Reshaping a minibinder against ribosomal protein bS16

The starting design was a 90-residue minibinder that laid the face of a beta sheet against the strands of its target, the small ribosomal subunit protein bS16 from a Hydrogenedentes bacterium. Every structure and binding outcome described here came from computer models of the pair, and none was measured.

Target sequence: MATVIRLKRGGRTHDPYYRIVVMDSRERRQGKELDIIGYYQPKARPEPVTEINVEKLRYWLSIGAIPSDTVRSLMRKKGINKSQLLASQSQAS

Starting binder sequence: MRITIFVSVRVDERGRRFLNIMLFVQPDDDDEDDRRSGADDDGMAQYRVPIATGVMRDVAPDGLSPRARRIVRRAARRAAAEALARIAAQ

Co-folded model of the target and the binder:
């Protein structure tokens, strides 16, 4: 069953923020987050802020979590390469 | 109630370092929520602590209940103290 990594919006109309969350997509959209692995503040000054806990991201990806398109875009902006992240922990042995 | 904390060191426009502390609140599914206490538990708080002064300040009003805010602020103070101590030990 699929676990997904997606953005979840919060904050005010003029000052939104997003949690980067892991959710179970089985059955229904319960909305209950399994974990929060980062956040995105597009209106942060002087520059938008993206913070991602790379250790948590690697863990969830390693067990099959599927990042949404938007999460993948944020990963790219942070220089995080999914294939390389997973390969570095793996199995060469 | 679960709280996830992110602490980072950032630099302001004048080149001065500060701690940025973000806290996100998740309601547990949660016995307390059945007592209707979890109305707006899905919230966020942010604090900043200039490293030179160590004085923590709120960044903006959060949408948290008074109870959640109290818990979150205590956690933020602890995180700030730990981070400042690590910096001072360098």

On the binder's first strand, F6 rested on target I36, I37, G38 and Y39. From the second, F24 lay among target Y17, R19, I36 and Y39, while M22 touched target Y39 and Q41. On the third, M44 met target Y17 and Q46 hydrogen bonded to target Q41. Binder D42, in a loop, formed salt bridges with target K8 and R19 close to target E33. Each variant was built on and compared with the best design so far, the working design. Mutation positions always refer to the binder.

The first variant changed R to M at position 2, F to M at 6, F to L at 24 and Q to Y at 46, and it ranked far worse. The model could no longer place the binder reliably. All four positions lay in strands, and only R2 had lacked a regular target contact. Losing the broad, flat rings at 6 and 24 was a plausible cause, though no mutation was tested alone.

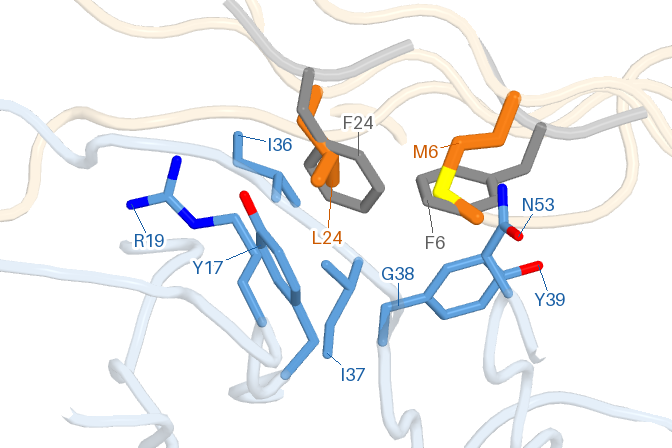
F to M at 6 and F to L at 24 near target Y17, R19, I36 and Y39, with old side chains gray, new ones orange and target residues blue. These views use one predicted model apiece and draw its polar contacts as dashes; only those that persist from model to model count as bonds in the text.

Next came R to L at position 2, D to E at 28, D to S at 42 and M to L at 44. Predicted affinity was lower, and the binder shifted on the target. Serine gave up the loop's salt bridges, while leucine at 44 still touched target Y17 but lost the backbone hydrogen bond to it. Hydrogen bonds to target R19 and Q41 also disappeared. Positions 2 and 28 had little contact to lose.

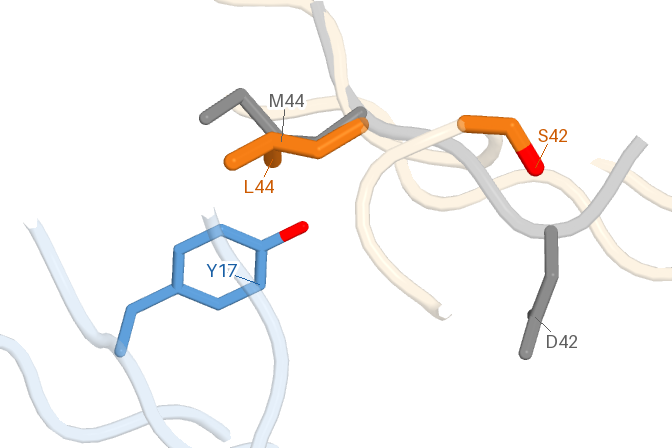
D to S at 42 and M to L at 44 with target Y17, the old binder laid onto the new pose.

With F to N at position 6 and P to D at 61, the design ranked much lower, and its placement became uncertain. P61, on the fourth strand, had not engaged the target. The likelier culprit was asparagine, a small polar replacement for a ring that had covered the largely nonpolar stretch from target I36 to Y39.

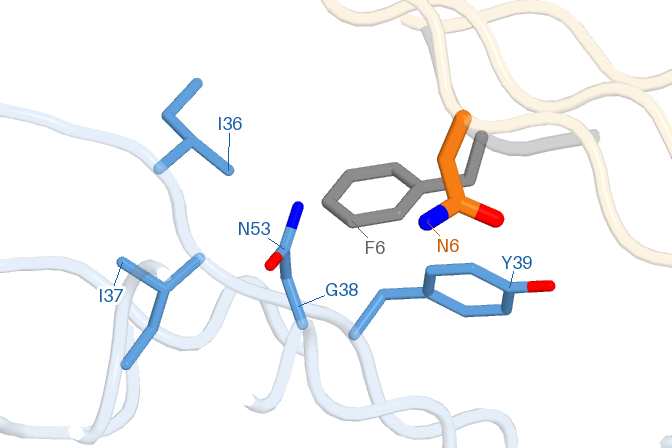
F to N at 6 beside target I36, I37, G38 and Y39.

Changing V to T at position 11 and D to V at 42 gave higher predicted affinity. Threonine, on the first strand, just brushed target P46. Valine traded the salt bridges for nonpolar contact with target R19, and binder V25 and G43 lost their backbone hydrogen bonds to that arginine. Arginine's long carbon stem can support a hydrophobic neighbor, and valine also removed a negative charge near target E33, which together may have outweighed the losses. Both mutations entered the working design.

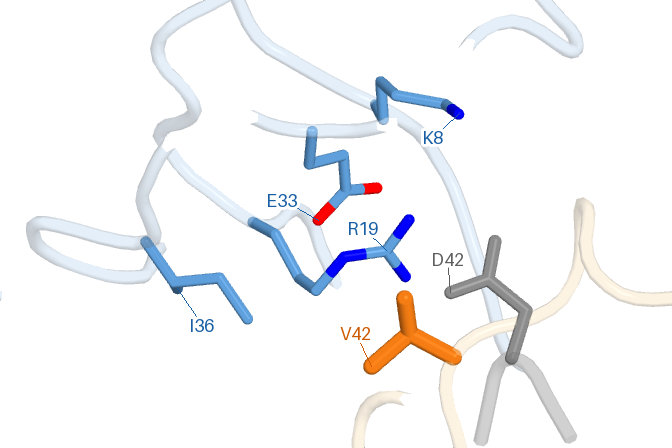
D to V at 42 among target K8, R19, E33 and I36.

Another variant combined R to E at position 16, Q to R at 26, V to D at 42 and Q to R at 46, and it ranked far lower. On the second strand, position 16 stayed clear of the target, while R26 touched target E33 but lost glutamine's hydrogen bond to its backbone and the contact with target I36. Aspartate at 42 left target R19, and R46 only grazed target Q41. Any of these losses could have mattered.

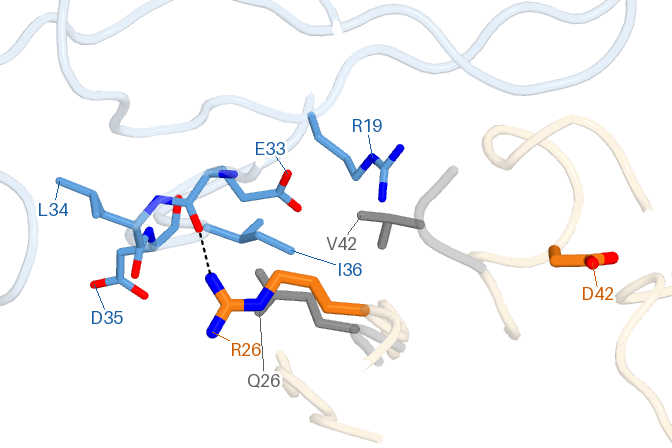
Q to R at 26 and V to D at 42 near target R19, E33 and I36.

D to Q at position 12, together with Q to W at 26, was predicted to be harmful. Position 12, on the first strand, made no lasting contact either way. Tryptophan spread across target E33, D35 and I36 but dropped the hydrogen bond to the E33 backbone, and binder E13 lost touch with target P46. A bulky ring may have been a poor match for this acidic patch.

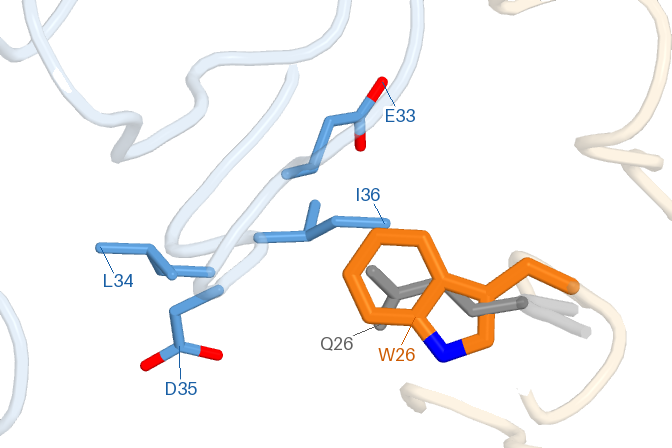
Q to W at 26 beside target E33, L34, D35 and I36.

The pairing of F to T at position 6 with M to L at 22 ranked far worse, leaving no dependable model of the complex. Both original side chains had leaned on target Y39 from neighboring strands. Threonine is much smaller than phenylalanine, and leucine is shorter and less pliable than methionine, so the pair probably covered that tyrosine poorly.

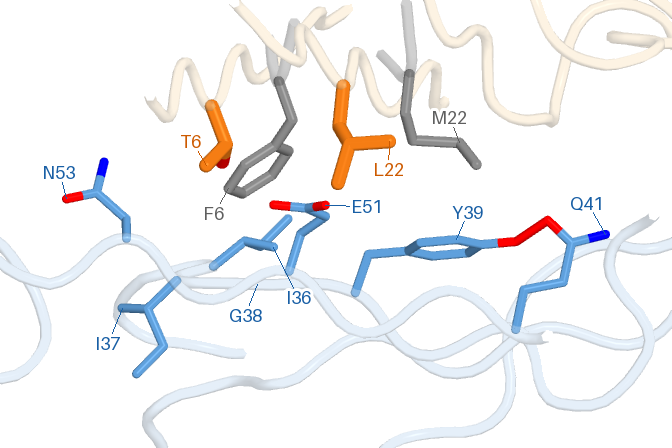
F to T at 6 and M to L at 22 near target I36, Y39 and Q41.

For R to L at position 2, E to Y at 13, M to H at 22 and D to H at 29, predicted affinity was much lower. No convincing arrangement of the chains emerged. Loop residue E13 had rested on target P46, while R2 and loop residue D29 had only skimmed the target. Histidine put a rigid, polar ring where methionine had fitted against target Y39 and Q41, one possible cause among several.

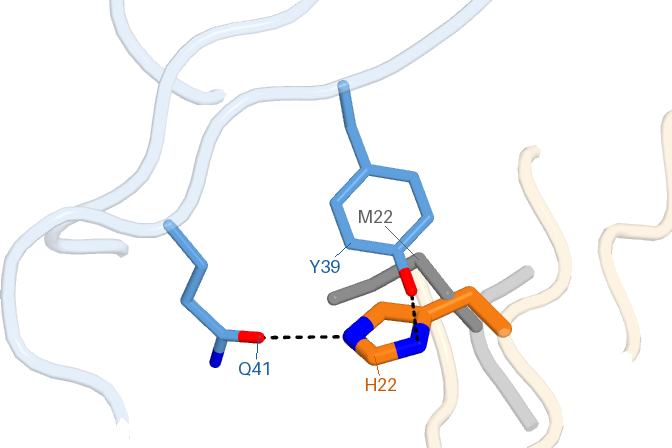
M to H at 22 beside target Y39 and Q41.

A variant with T to I at position 11 and M to Q at 22 ranked lower. Isoleucine lost the light touch on target P46. Glutamine, about as long as methionine but polar, still reached target Y39 but not Q41. Binder R10, E13 and Q46 also lost contacts, suggesting that this whole edge of the interface had loosened.

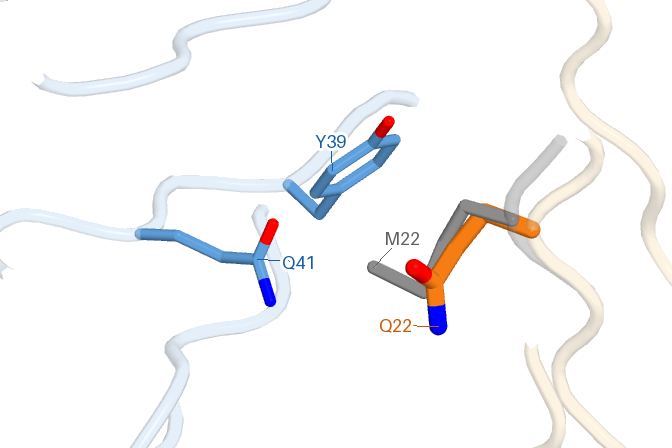
M to Q at 22 next to target Y39 and Q41.

T to G at position 4 and R to L at 35 were together predicted to be very harmful. Glycine erased marginal contacts with target I36 and K56, leucine removed a positive charge on the first helix near target K32, and binder Q46 lost its hydrogen bond. These small changes hardly explained so large a drop. Glycine may have destabilized the first strand, which also carried F6.

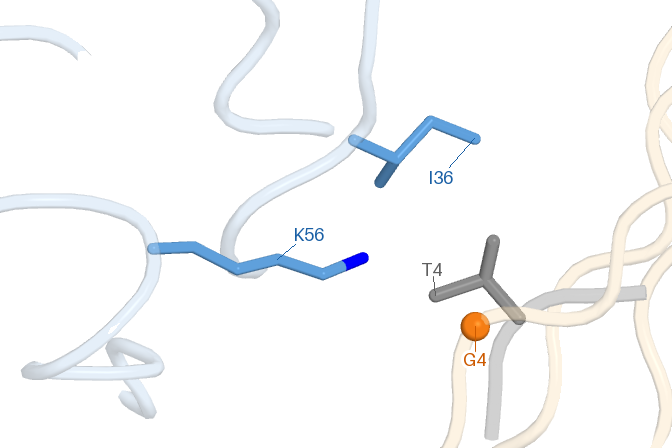
T to G at 4 near target I36 and K56.

After F to K at position 24 and R to H at 48, the design ranked much worse and could not be positioned with any assurance. Lysine replaced a ring nestled among target Y17, R19, I36 and Y39 with a positive charge, probably unwelcome so near an arginine. On the third strand, R48 had hydrogen bonded to the backbone of target R45, so its replacement may also have contributed.

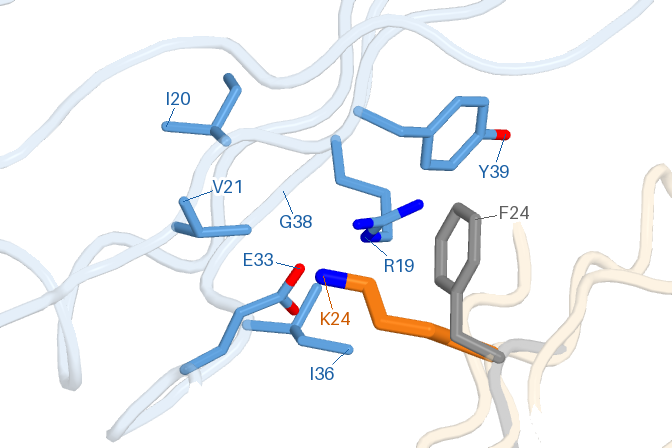
F to K at 24 near target R19, I36 and Y39, the variant laid onto the earlier design's pose.

The next set was R to H at position 10, D to S at 40, V to A at 72 and E to R at 82, and it ranked higher. Histidine, on the first strand, kept arginine's contact with target V49. The loop serine shed faint contacts with target K8 and Q30, and positions 72 and 82, on the second helix, made none. Elsewhere, binder S8 settled against target E51 and binder D62 gained a hydrogen bond to target Y17, although binder Q26 lost its bond to the target E33 backbone. The benefit may have come from this indirect adjustment. All four mutations were carried forward.

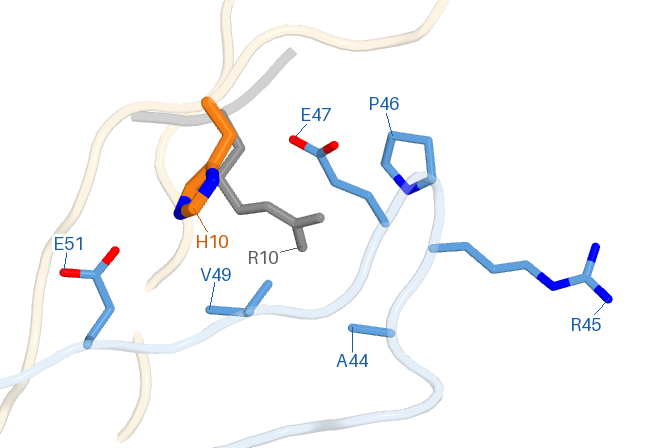
R to H at 10 near target P46, E47, V49 and E51.

Swapping S to H at position 8 and D to Q at 62 lowered predicted affinity. Histidine, on the first strand, preserved serine's hydrogen bond to target E51. On the fourth strand, aspartate had hydrogen bonded to target Y17 and the backbone of target G11, whereas glutamine merely skirted them. A short, charged acceptor seemed to suit this spot better than a longer, neutral amide.

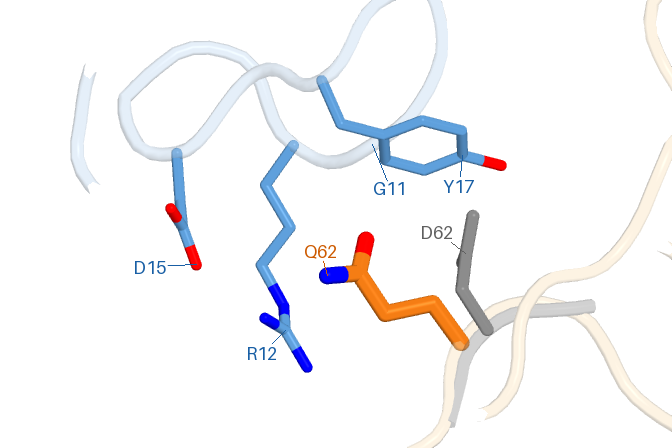
D to Q at 62 among target G11, R12, D15 and Y17.

With P to D at position 50 and P to R at 61, the design ranked better. Neither position engaged the target before or after, so the contacts offered no explanation. Proline lacks the backbone hydrogen used in strand pairing, and replacing it in the third and fourth strands may have steadied the sheet. Both mutations joined the working design.

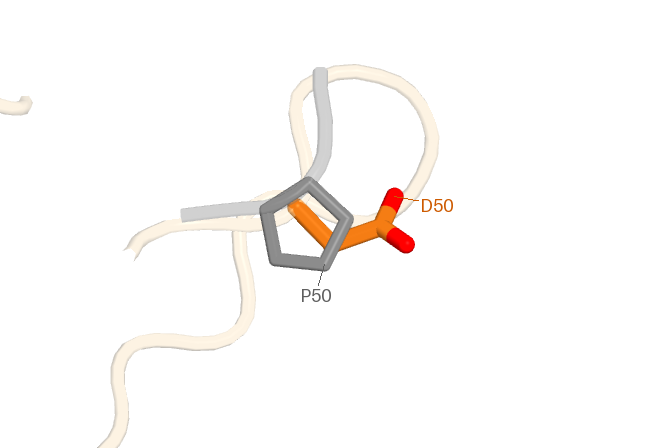
P to D at 50, with no target residue close enough to be drawn.

H to R at position 10, F to Y at 18, P to R at 27 and Q to R at 46 made a variant that ranked worse. R10 only grazed target E47 and V49, Y18 on the second strand lost a faint contact with target P46, and loop position 27 stayed out of contact. Arginine at 46 again failed to reproduce the hydrogen bond to target Q41. Binder E13, R48 and D62 lost contacts too, so the cause could not be narrowed down.

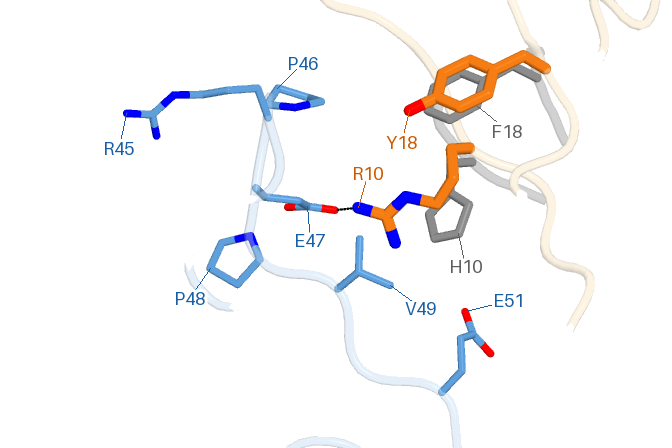
H to R at 10 and F to Y at 18 near target P46, E47 and V49.

Predicted affinity was lower for D to E at position 28 with M to L at 44. The loop residue at 28 remained clear of the target. Leucine still touched target Y17, but binder D62 lost its hold on both that tyrosine and target G11. Methionine's flexible, unbranched chain may have let the two binder residues share the tyrosine more easily.

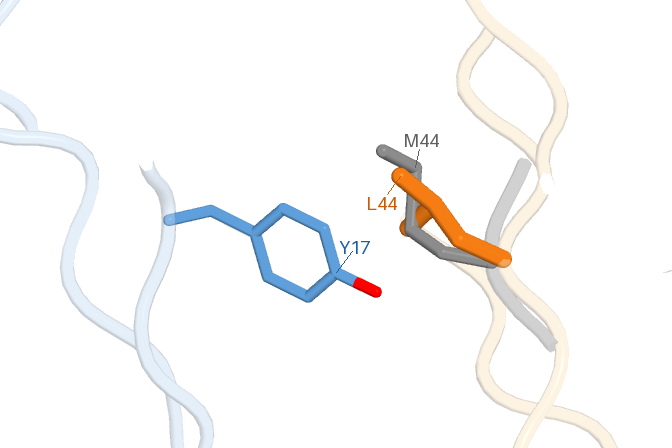
M to L at 44 beside target Y17.

E to D at position 32 and A to S at 39 were predicted to be harmless, ranking about level with the working design. Position 32, on the first helix, made no contact. The loop serine reached target K8 and formed a backbone hydrogen bond to target R19, but the added contacts brought no clear gain, and neither mutation was kept.

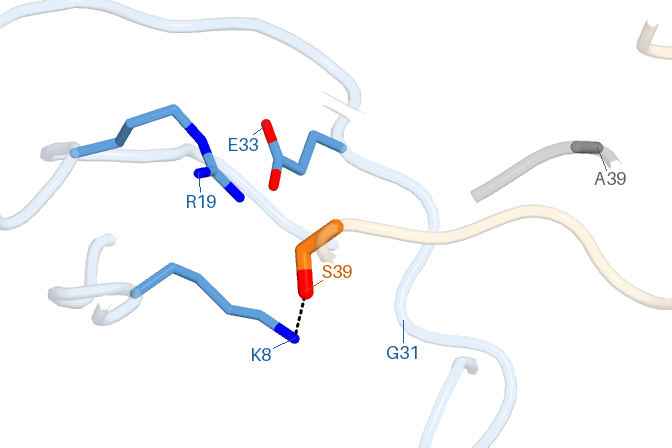
A to S at 39 near target K8 and R19, the old binder laid onto the new pose.

Combining V to D at position 42 with M to F at 44 ranked far lower. Aspartate regained a salt bridge with target R19 but again sat near the like charge of target E33. Phenylalanine touched target Y17, and, as with leucine, binder D62 lost its bonds to target Y17 and G11. New hydrogen bonds from binder R2, Q26 and G43 evidently did not compensate.

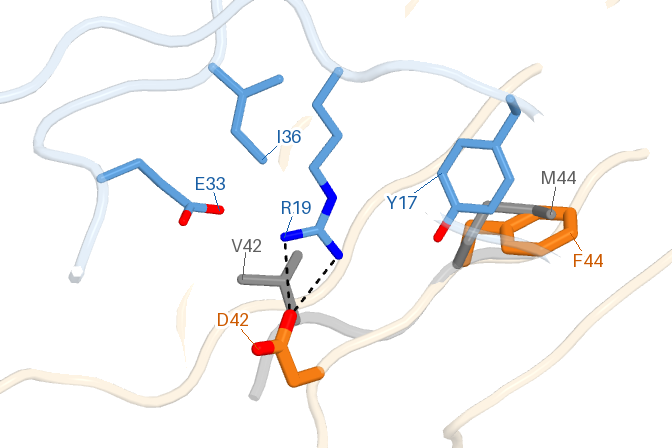
V to D at 42 and M to F at 44 near target Y17, R19 and E33.

The best design overall was therefore the one completed by the two proline replacements. It carried H10, T11, S40, V42, D50, R61, A72 and R82, had a confidently modelled interface, and ranked far better than the start.

Final binder sequence: MRITIFVSVHTDERGRRFLNIMLFVQPDDDDEDDRRSGASDVGMAQYRVDIATGVMRDVARDGLSPRARRIARRAARRAAARALARIAAQ

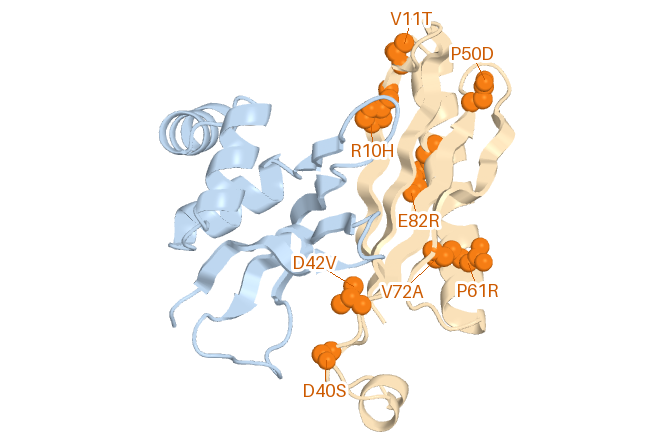
The whole final complex, with the target pale blue, the binder pale orange and side chains that differ from the start as orange spheres.

Although the mutations always came in groups, the predictions favored a consistent kind of binder. At its center were aromatic rings at positions 6 and 24 and a flexible methionine at 22, covering the target surface around I36 and Y39. Methionine at 44 and aspartate at 62 shared target Y17, and a small hydrophobic residue at 42 lay against target R19. Around them, the preferred design had serine at 8 for target E51, histidine at 10 for target V49, asparagine at 20 for target Y39, glutamine at 26 for target I36, glutamine at 46 for target Q41 and arginine at 48 for the target R45 backbone.

The predictions argued against smaller or polar replacements in the central patch, leucine or phenylalanine at 44, an acid at 42 near target E33, bulky residues at 26, and glycine or proline at the strand positions tested. Extra contacts alone did not ensure a higher rank, and the favored designs left the hydrophobic center intact while changing the residues around it.